Designing a nanobody against a hydrogenase maturation protease

How do we cover an oily patch of protein without stranding the polar groups around it? That is the problem posed by this site on a bacterial hydrogenase maturation protease. A strand lies beside a helix, and their hydrophobic side chains sit among charged ones. A binder that displaces water here has to offer something in return.

Here is the target: MTQANILVAGIGNIFLGDDGFGVEVVQQLKRRQIPESVQVIDFGIRGLDLGYALMEDRDGVILIDATLRGGEPGSLYVLEPHLDELPDGEPQALTIEAHSMVPERVLRWVKACKGALPPVRIVGCEPFHLPDADEILHGLSPPVSRVVPNAVELVLFCIEEFQKQGSPQNPVHSHPLKPVNNLPKDS

And here is our starting nanobody: QVQLQESGGGLVQTGGSLRLSCKASGRTSLVLTMAWSRQAPGKQREFVASIAVVAGSTYYSGSVKGRFTVSRDNAKETVYLQMNDLKPEDSAVYYCAAANIWNEKPKLSDFEYWGRGTQVTVSS

A model of the two together, with the target as the first chain:
């Protein structure tokens, strides 16, 4: 029985308060017993590094990121990306690497290069506080920090789900995603 | 895409116990929270109890805390509500609900999927 090759990607800027959620979950997850076929990486804000990691063959991908959906701070979500646009070439995805991570743009770039994406799940947390770009805030707010253990368990559950199904039979059913570049990073 | 089927309702005497079940089917892999709510005639639907599908943490409304217990079986497809020390004010239609969101203090607005309900009647 072939073990699934799963990438778990922590995303976010640890200097922007709750935007560090994904990185913190990855740090906690590394303390857990994880199958050898699962790669856990802190990508922070480096979108190009994530893109190259996704160019490798993957049976499943879990992205961990702060997610604005209008829920109560500290709410957790599991989402499947909906890339309703077909591949539009290899355009601007390489330009997102320098300053901020935009996971949807990275996924679009990878899909354009490879023709398809592996199954992707986003484990998100509703932030309490995301500071302005000119303000540095270290550490997660209490509502977000308190739910990190629950997020770790949720990621482990997603790993198990990918491993039960194997790689070829994934009944993909898209859900609407949060808007890309929403507040506080854009209007 | 998630279907919820409640069972276990009925008539019970004050002080008695009853156990409700809710079986989830369909696309349940994204369900993070299952919950119970209730609605008495002429009243608004109110939150009763919830359980996180993965972590198993629970949350109860103040009116049922200590008397009701929400639980989930190992298959993760069925949620139970054990109701002890039942009172006439617990009489209501009980609804199972599911959400693709989890939070520490769920609100009814968090829940997208609802069952058809099961009647619980507590006689004096």
């Amino acid at each position: 029985m072939t073990q699934a090759n799963i990438l778990v990607a922590g995303i976010g800027n640890i200097f922007l308060g709750d935007d560090g959620f994904g990185v913190e979950v990855v740090q906690q997850l590394k303390r857990r017993q994880i199958p050898e076929s699962v790669q856990v990486i802190d990508f922070g804000i480096r979108g190009l590094d994530l893109g190259y990691a996704l160019m490798e063959d993957r049976d499943g991908v879990i992205l961990i990121d702060a997610t604005l959906r209008g829920g109560e701070p500290g709410s957790l979500y599991v989402l499947e990306p909906h890339l309703d646009e077909l591949p539009d070439g290899e355009p601007q995805a390489l330009t997102i690497e320098a300053h901020s991570m935009v996971p949807e743009r990275v996924l679009r770039w990878v899909k354009a290069c490879k023709g398809a994406l592996p199954p992707v799940r986003i484990v998100g947390c509703e932030p309490f506080h995301l500071p302005d770009a000119d303000e540095i805030l270290h550490g997660l707010s209490p509502p977000v920090s308190r739910v990190v253990p629950n997020a770790v368990e949720l990621v482990l559950f997603c790993i198990e789900e990918f491993q039960k199904q194997g790689s070829p039979q994934n009944p993909v059913h898209s859900h609407p995603l949060k808007p890309v570049n929403n507040l506080p990073k854009d209007s | 895409q998630v279907q919820l089927q409640e069972s276990g309702g009925g008539l019970v005497q004050t002080g008695g116990s009853l156990r409700l079940s809710c079986k989830a089917s369909g696309r349940t892999s994204l369900v993070l929270t299952m919950a119970w709510s209730r609605q008495a005639p002429g009243k608004q639907r109110e939150f009763v109890a919830s359980i996180a599908v993965v972590a198993g943490s629970t949350y109860y409304s103040g009116s049922v805390k200590g008397r009701f217990t929400v639980s989930r079986d190992n298959a993760k497809e069925t949620v139970y509500l054990q109701m002890n020390d039942l009172k006439p004010e617990d009489s209501a239609v009980y609804y199972c609900a599911a959400a693709n969101i989890w939070n520490e203090k769920p609100k009814l607005s968090d829940f997208e999927y609802w069952g058809r309900g099961t009647q619980v009647t507590v006689s004096s």

Every structure and binding outcome that follows comes from prediction, and none from measurement. Residues are numbered sequentially along each chain, not by an antibody scheme. All substitutions are in the nanobody, and each mutant is built on and compared with the best design so far, the template.

1. We begin with L32F/N100L. In CDR1, L32 packs against target Y77, V78 and L154, while N100 in CDR3 only grazes the target's strand and H175. The pair is predicted to hurt binding badly. No reliable pose emerges, so we cannot tell whether the added ring or the lost amide is responsible.

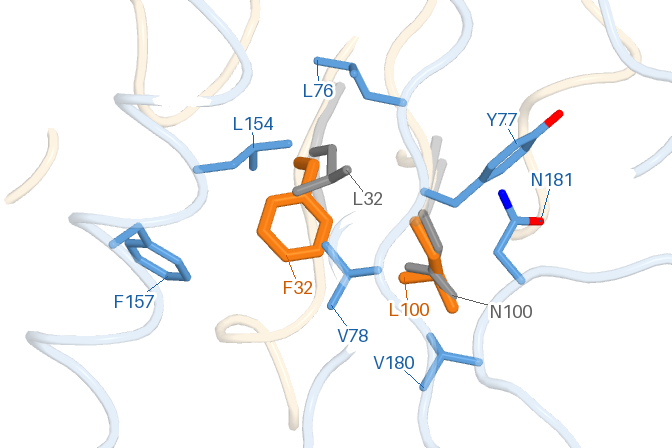
L32F/N100L near target L76, Y77, V78 and L154, with old side chains gray, new ones orange and target residues blue. These views use one predicted model apiece and draw its polar contacts as dashes; the text goes by what most predictions agree on, which may be fewer bonds.

2. Next is V54S/N100V, which revisits N100 and changes a CDR2 valine resting on the target helix at E153, L154 and F157. Against the template, this mutant is predicted to bind far more weakly. Again the pose is uncertain. Serine offers less hydrophobic surface, and valine cannot hydrogen-bond as asparagine does; either might matter.

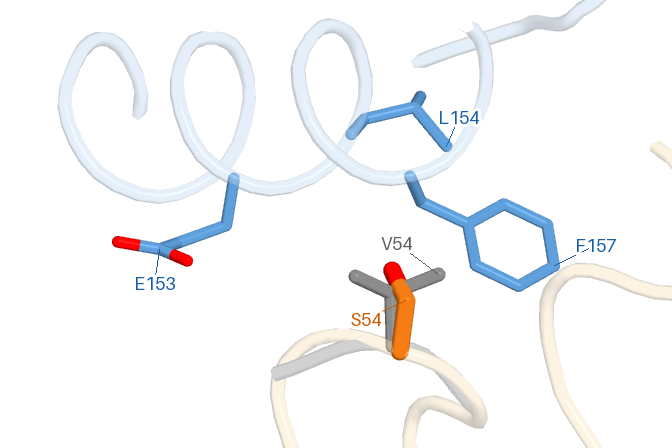
V54S laid onto the template's pose, beside target E153, L154 and F157.

3. L30F/N103F replaces L30, which lies on target V78 and E80, and N103, which lies on target S75. These substitutions shift predicted binding sharply for the worse. Without a dependable pose, crowding by the rings is only a guess.

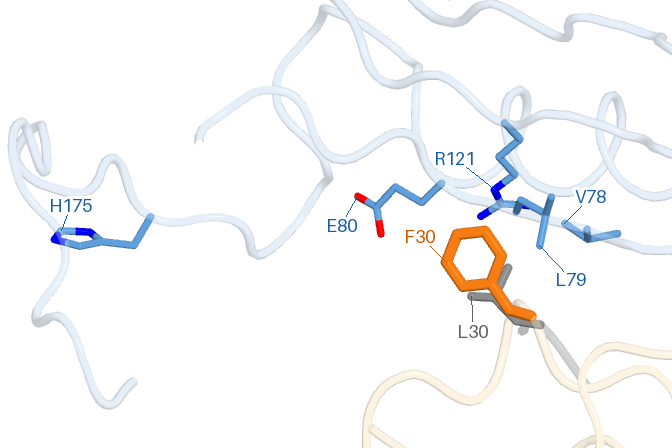
L30F near target V78, E80 and R121.

4. Now take I101G/W102F in CDR3. I101 packs on target S75 and Y77. W102 lies against target L76, V147 and N150, and its backbone hydrogen-bonds to that of L76. Predicted affinity falls steeply. F102 keeps the backbone bond but loses V147, and G101 scarcely reaches the strand. Lost packing probably outweighs a new salt bridge from binder R27 to target E80.

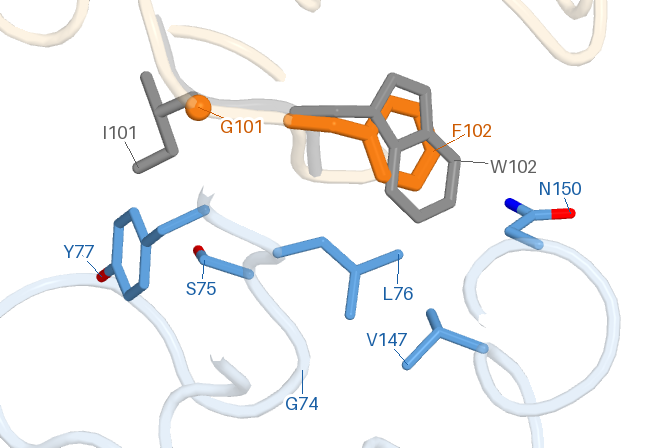
I101G/W102F among target S75, L76, Y77, V147 and N150.

5. I101F/K107H changes that isoleucine again, along with a CDR3 lysine that forms a salt bridge to target E72. This mutant is expected to grip about as well as the template, which we keep. F101 still packs on Y77, and H107 touches E72 without the bridge. The pose shifts, and new contacts from CDR2 to target N150 and E153 may offset the losses.

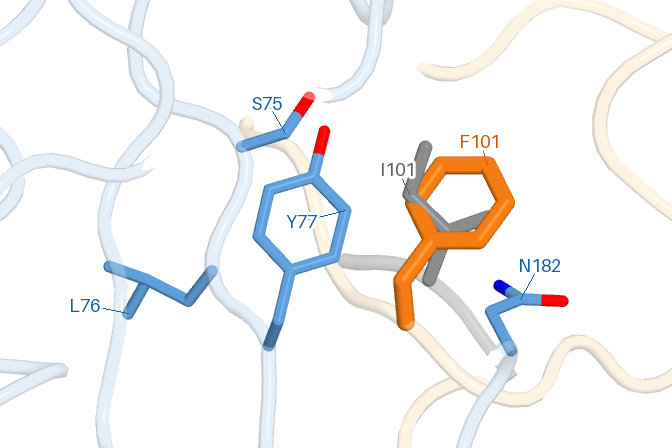
I101F beside target S75, L76 and Y77, with the old binder laid onto the new pose.

6. In N100T/E104Y, the lightly touching N100 changes together with E104, which pairs with target R146 and packs on V147. The combination hurts predicted binding. Y104 touches both partners but cannot supply the negative charge, and T100 makes no lasting contact. Packing along the strand also thins as the binder moves, so the missing salt bridge is just one possible cause.

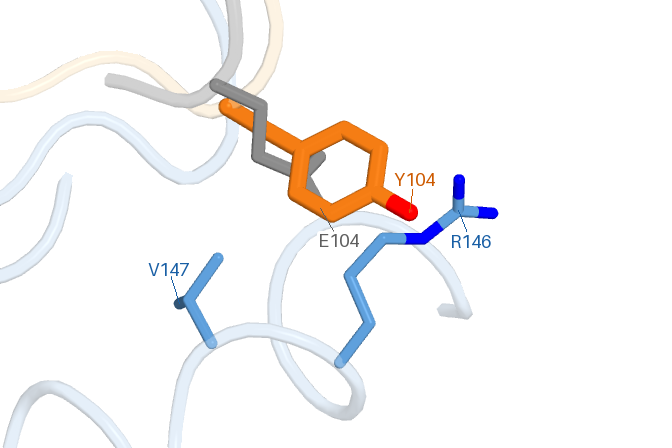
E104Y beside target R146 and V147.

7. L32Y/S57H alters the leucine on target Y77, V78 and L154, and a CDR2 serine that brushes target N150. Versus the template, the mutant binds much more weakly in the model. Y32 trades Y77 for F157 in a shifted pose, while H57 still only brushes N150. Both aromatics at position 32 have now fared poorly, suggesting limited room, though neither was tested alone.

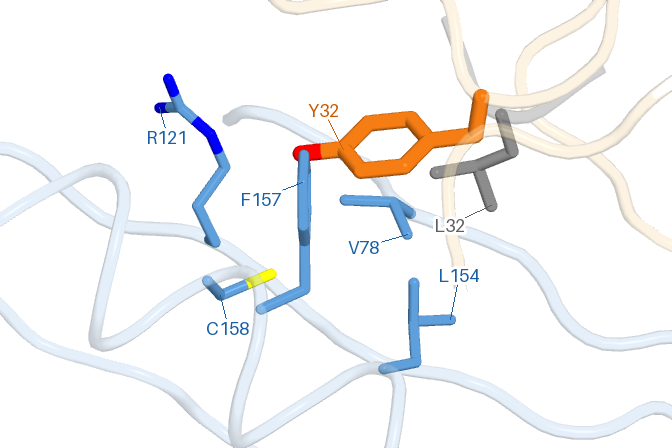
L32Y near target V78, L154 and F157, with the old binder laid onto the new pose.

8. R27P/V54S changes the helix-facing V54 and a CDR1 arginine that hydrogen-bonds to the backbone of target H173. This leaves predicted binding about where it was, and the template stays. P27 has no stable partner, while S54 still touches L154 and F157. Since serine is tolerated here, N100V becomes the likelier culprit in mutant 2.

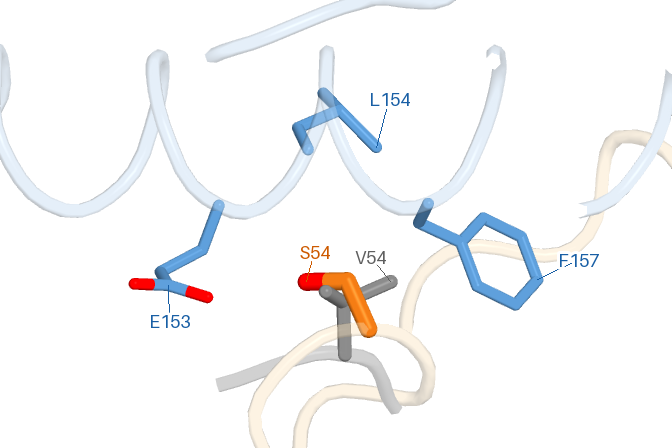
V54S beside target E153, L154 and F157.

9. With L32P/D110E we return to the leucine spanning strand and helix, and change a CDR3 aspartate that has no steady target contact. Computed affinity rises, and this becomes the template. P32 releases Y77 but keeps V78 and L154; E110 remains unengaged. The binder resettles, with R27 bridging to target E80, despite nearing the like charge of target R121, and S29 hydrogen-bonding to R121. Proline may hold CDR1 in a useful shape, but the pair shares the credit.

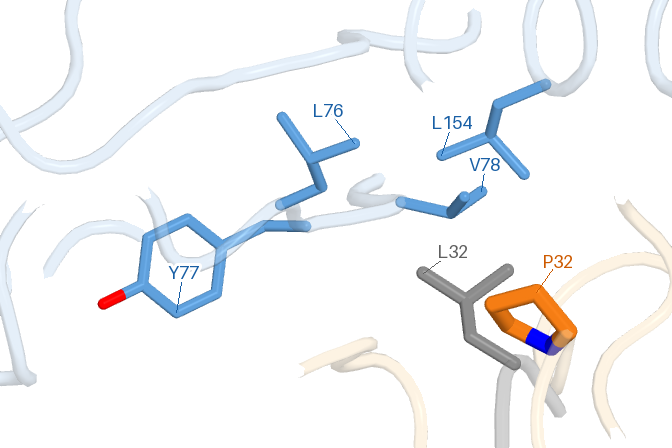
L32P beside target L76, Y77, V78 and L154.

10. On that template we make S29G/V54L. S29 bonds to target R121 and touches E161, and V54 now lies on target N150, E153 and L154. The mutant is predicted to grip better, so we carry both substitutions forward. L54 keeps the same partners, while G29 only skims the surface. The contacts do not explain the gain; leucine may fill the space better, or glycine may let the loop relax.

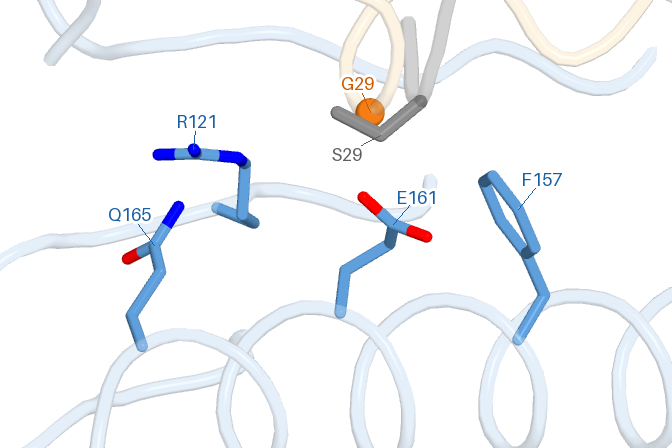
S29G near target R121, F157 and E161.

11. G26R/L54M changes a CDR1 glycine with no regular partner and the leucine on target N150, E153 and L154. Together they do heavy damage to predicted binding. R26 finds no partner either, and M54 retains only L154. Flexible methionine may sit poorly on the helix, or the loop may need its glycine.

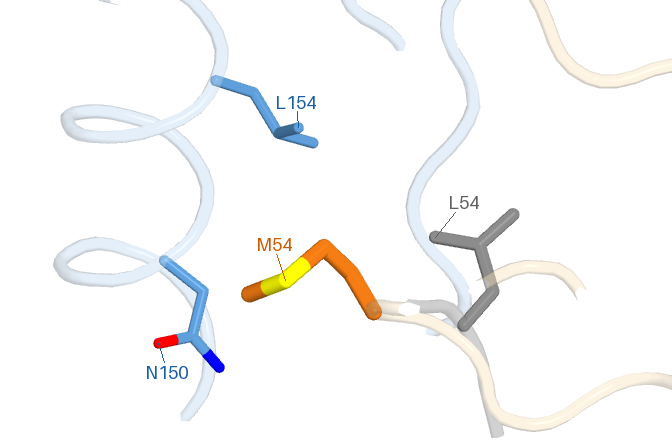
L54M beside target N150 and L154, with the old binder laid onto the new pose.

12. Next comes L30D/E104Q. L30 now rests on target E80 and R121, and E104 pairs with target R146. Compared with the template, the mutant is predicted to bind far more weakly. No trustworthy pose remains. We can infer two liabilities: aspartate brings a negative charge near E80, and glutamine removes the one facing R146.

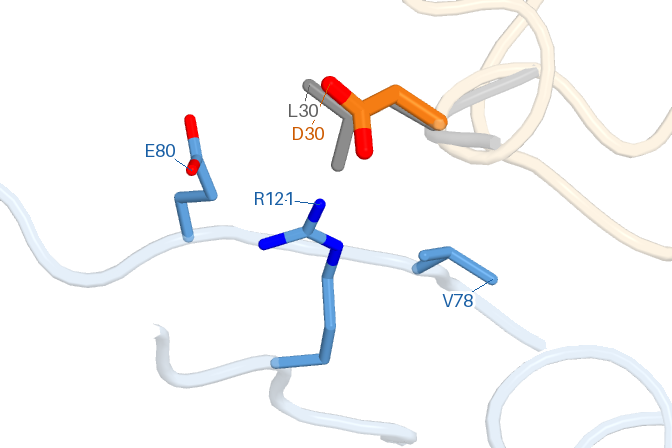
L30D laid onto the template's pose, near target V78, E80 and R121.

13. G26K/I101V changes the unengaged glycine and the isoleucine on target S75 and Y77. Modelled binding shifts strongly against the mutant. V101 keeps only Y77, K26 makes no steady contact, and binder R27 and L30 both lose target E80. Both replacements of G26 have accompanied large losses, perhaps because they reshape CDR1.

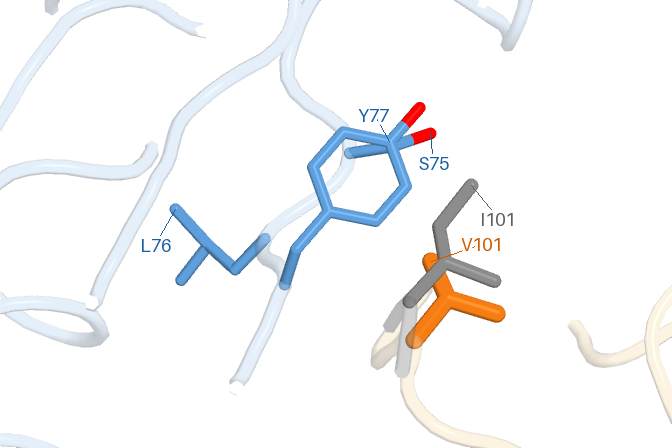
I101V beside target S75, L76 and Y77.

14. P32L/E104Y replaces the proline on target V78 and L154, and the glutamate facing target R146. Predicted affinity drops a long way. L32 regains Y77 and Y104 packs on R146 and V147, but the salt bridge is gone and CDR2 shifts on the helix. The added packing apparently cannot cover those changes.

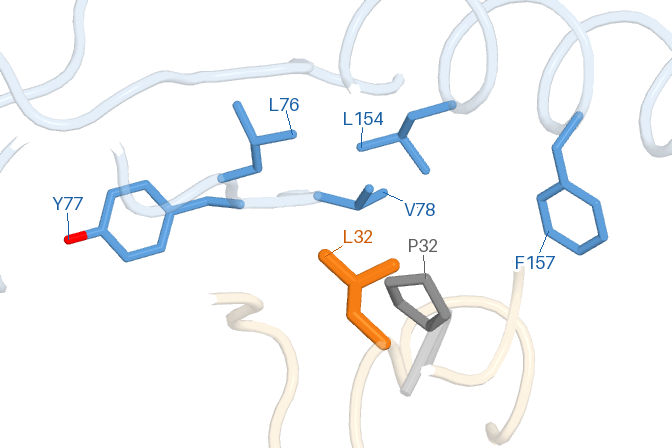
P32L among target Y77, V78, L154 and F157.

15. L30I/I101W alters the residue lying on target E80 and R121, and the one on target S75 and Y77. This binder is expected to grip far worse. Its pose is unresolved. Tryptophan may be too large where phenylalanine was tolerated, or isoleucine's branching may not suit position 30.

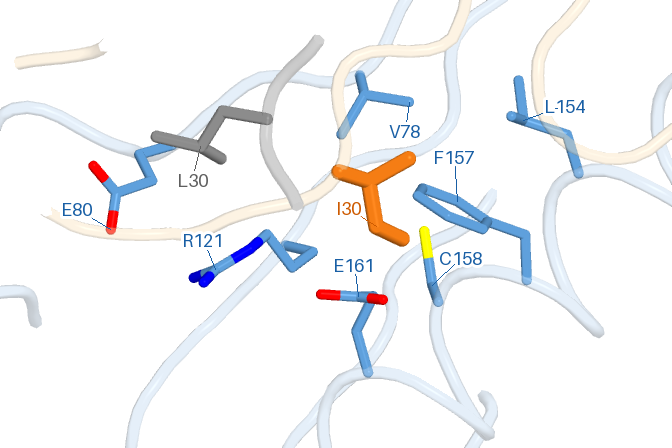
L30I laid onto the template's pose, near target V78, E80 and R121.

16. P32L/I101V combines two familiar changes, at the proline on target V78 and L154 and the isoleucine on target S75 and Y77. They hurt predicted binding severely. V101 again loses S75. As in mutant 14, L32 regains Y77 while binder V53 loses target F157 and L54 loses target E153. That repetition suggests P32 helps position CDR2, although the reversal is never tested alone.

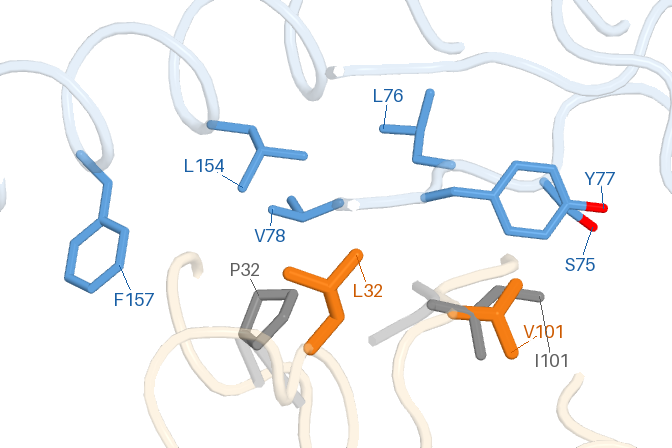
P32L/I101V near target S75, Y77, V78, L154 and F157.

17. R27L/E104D changes the arginine paired with target E80 and the glutamate paired with target R146. Relative to the template, predicted binding is much weaker. No convincing pose is found. Leucine cannot form a salt bridge, and the shorter aspartate may not reach. R27 was replaceable in mutant 8, but that template lacked the E80 bridge.

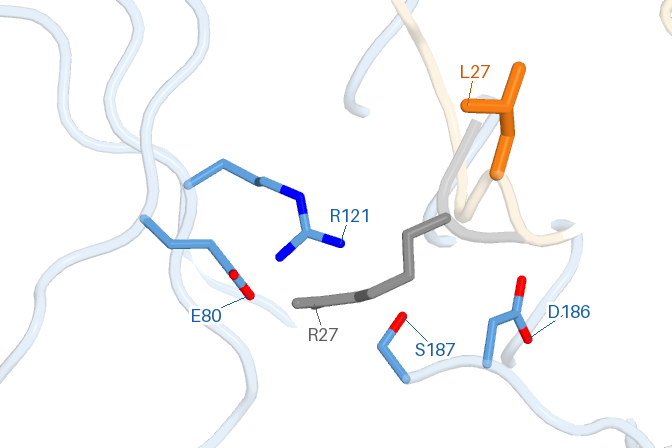
R27L laid onto the template's pose, near target E80 and R121.

18. I101G/N103S changes I101, on target S75 and Y77, and N103, which now hydrogen-bonds to S75. The pair moves predicted binding far in the unfavorable direction. We have no reliable pose, but shrinking both side chains plausibly leaves the strand poorly covered.

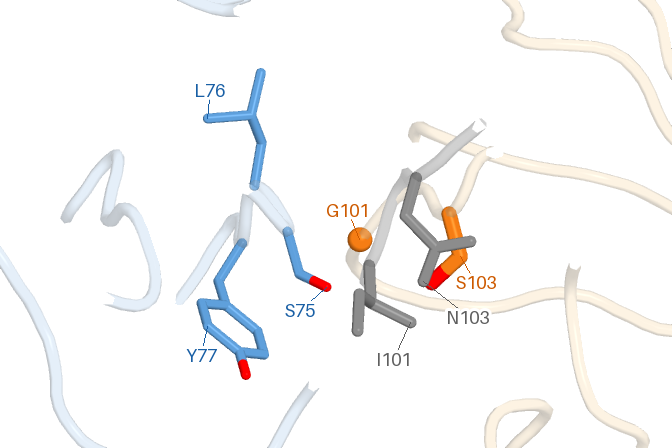
I101G/N103S laid onto the template's pose, beside target S75, L76 and Y77.

The best design is therefore mutant 10, carrying S29G/L32P/V54L/D110E. It is predicted to bind far better than the starting nanobody, with a confidently modelled interface.

Its sequence is: QVQLQESGGGLVQTGGSLRLSCKASGRTGLVPTMAWSRQAPGKQREFVASIAVLAGSTYYSGSVKGRFTVSRDNAKETVYLQMNDLKPEDSAVYYCAAANIWNEKPKLSEFEYWGRGTQVTVSS

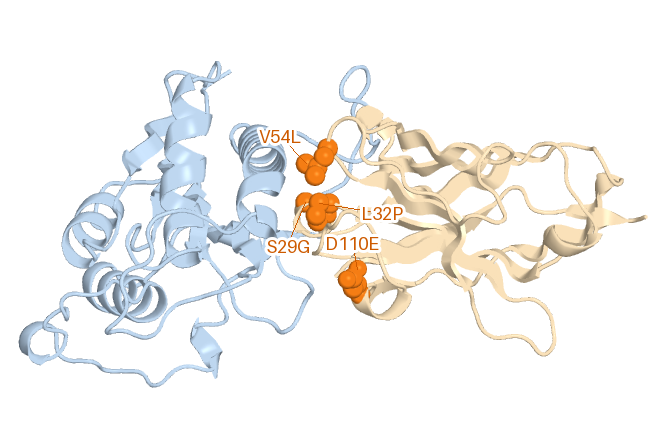
The final complex, with the target pale blue, the binder pale orange and side chains that differ from the start as orange spheres.

So what does this target want? The predictions favor a CDR3 laid along its strand, with backbone hydrogen bonds from binder N100 to target V78 and from W102 to target L76. They favor a large aromatic at 102 reaching target V147 and N150, a medium-sized hydrophobe such as isoleucine at 101 on target Y77, and asparagines at 100 and 103, the latter bonding to target S75. Compact nonpolar residues cover the rest: binder P32 on target V78 and L154, V53 and L54 on the helix, and L30 against target E80 and R121.

Around the rim, the predictions favor complementary charges: binder E104 with target R146, R27 with target E80 and, less critically, K107 with target E72. They keep glycines at binder positions 26 and 29. They disfavor rings at 30 and 32, shrinking 101 or enlarging it to tryptophan, and replacing N100 or E104. Because every mutant carries two substitutions, each of these single-position preferences remains an inference.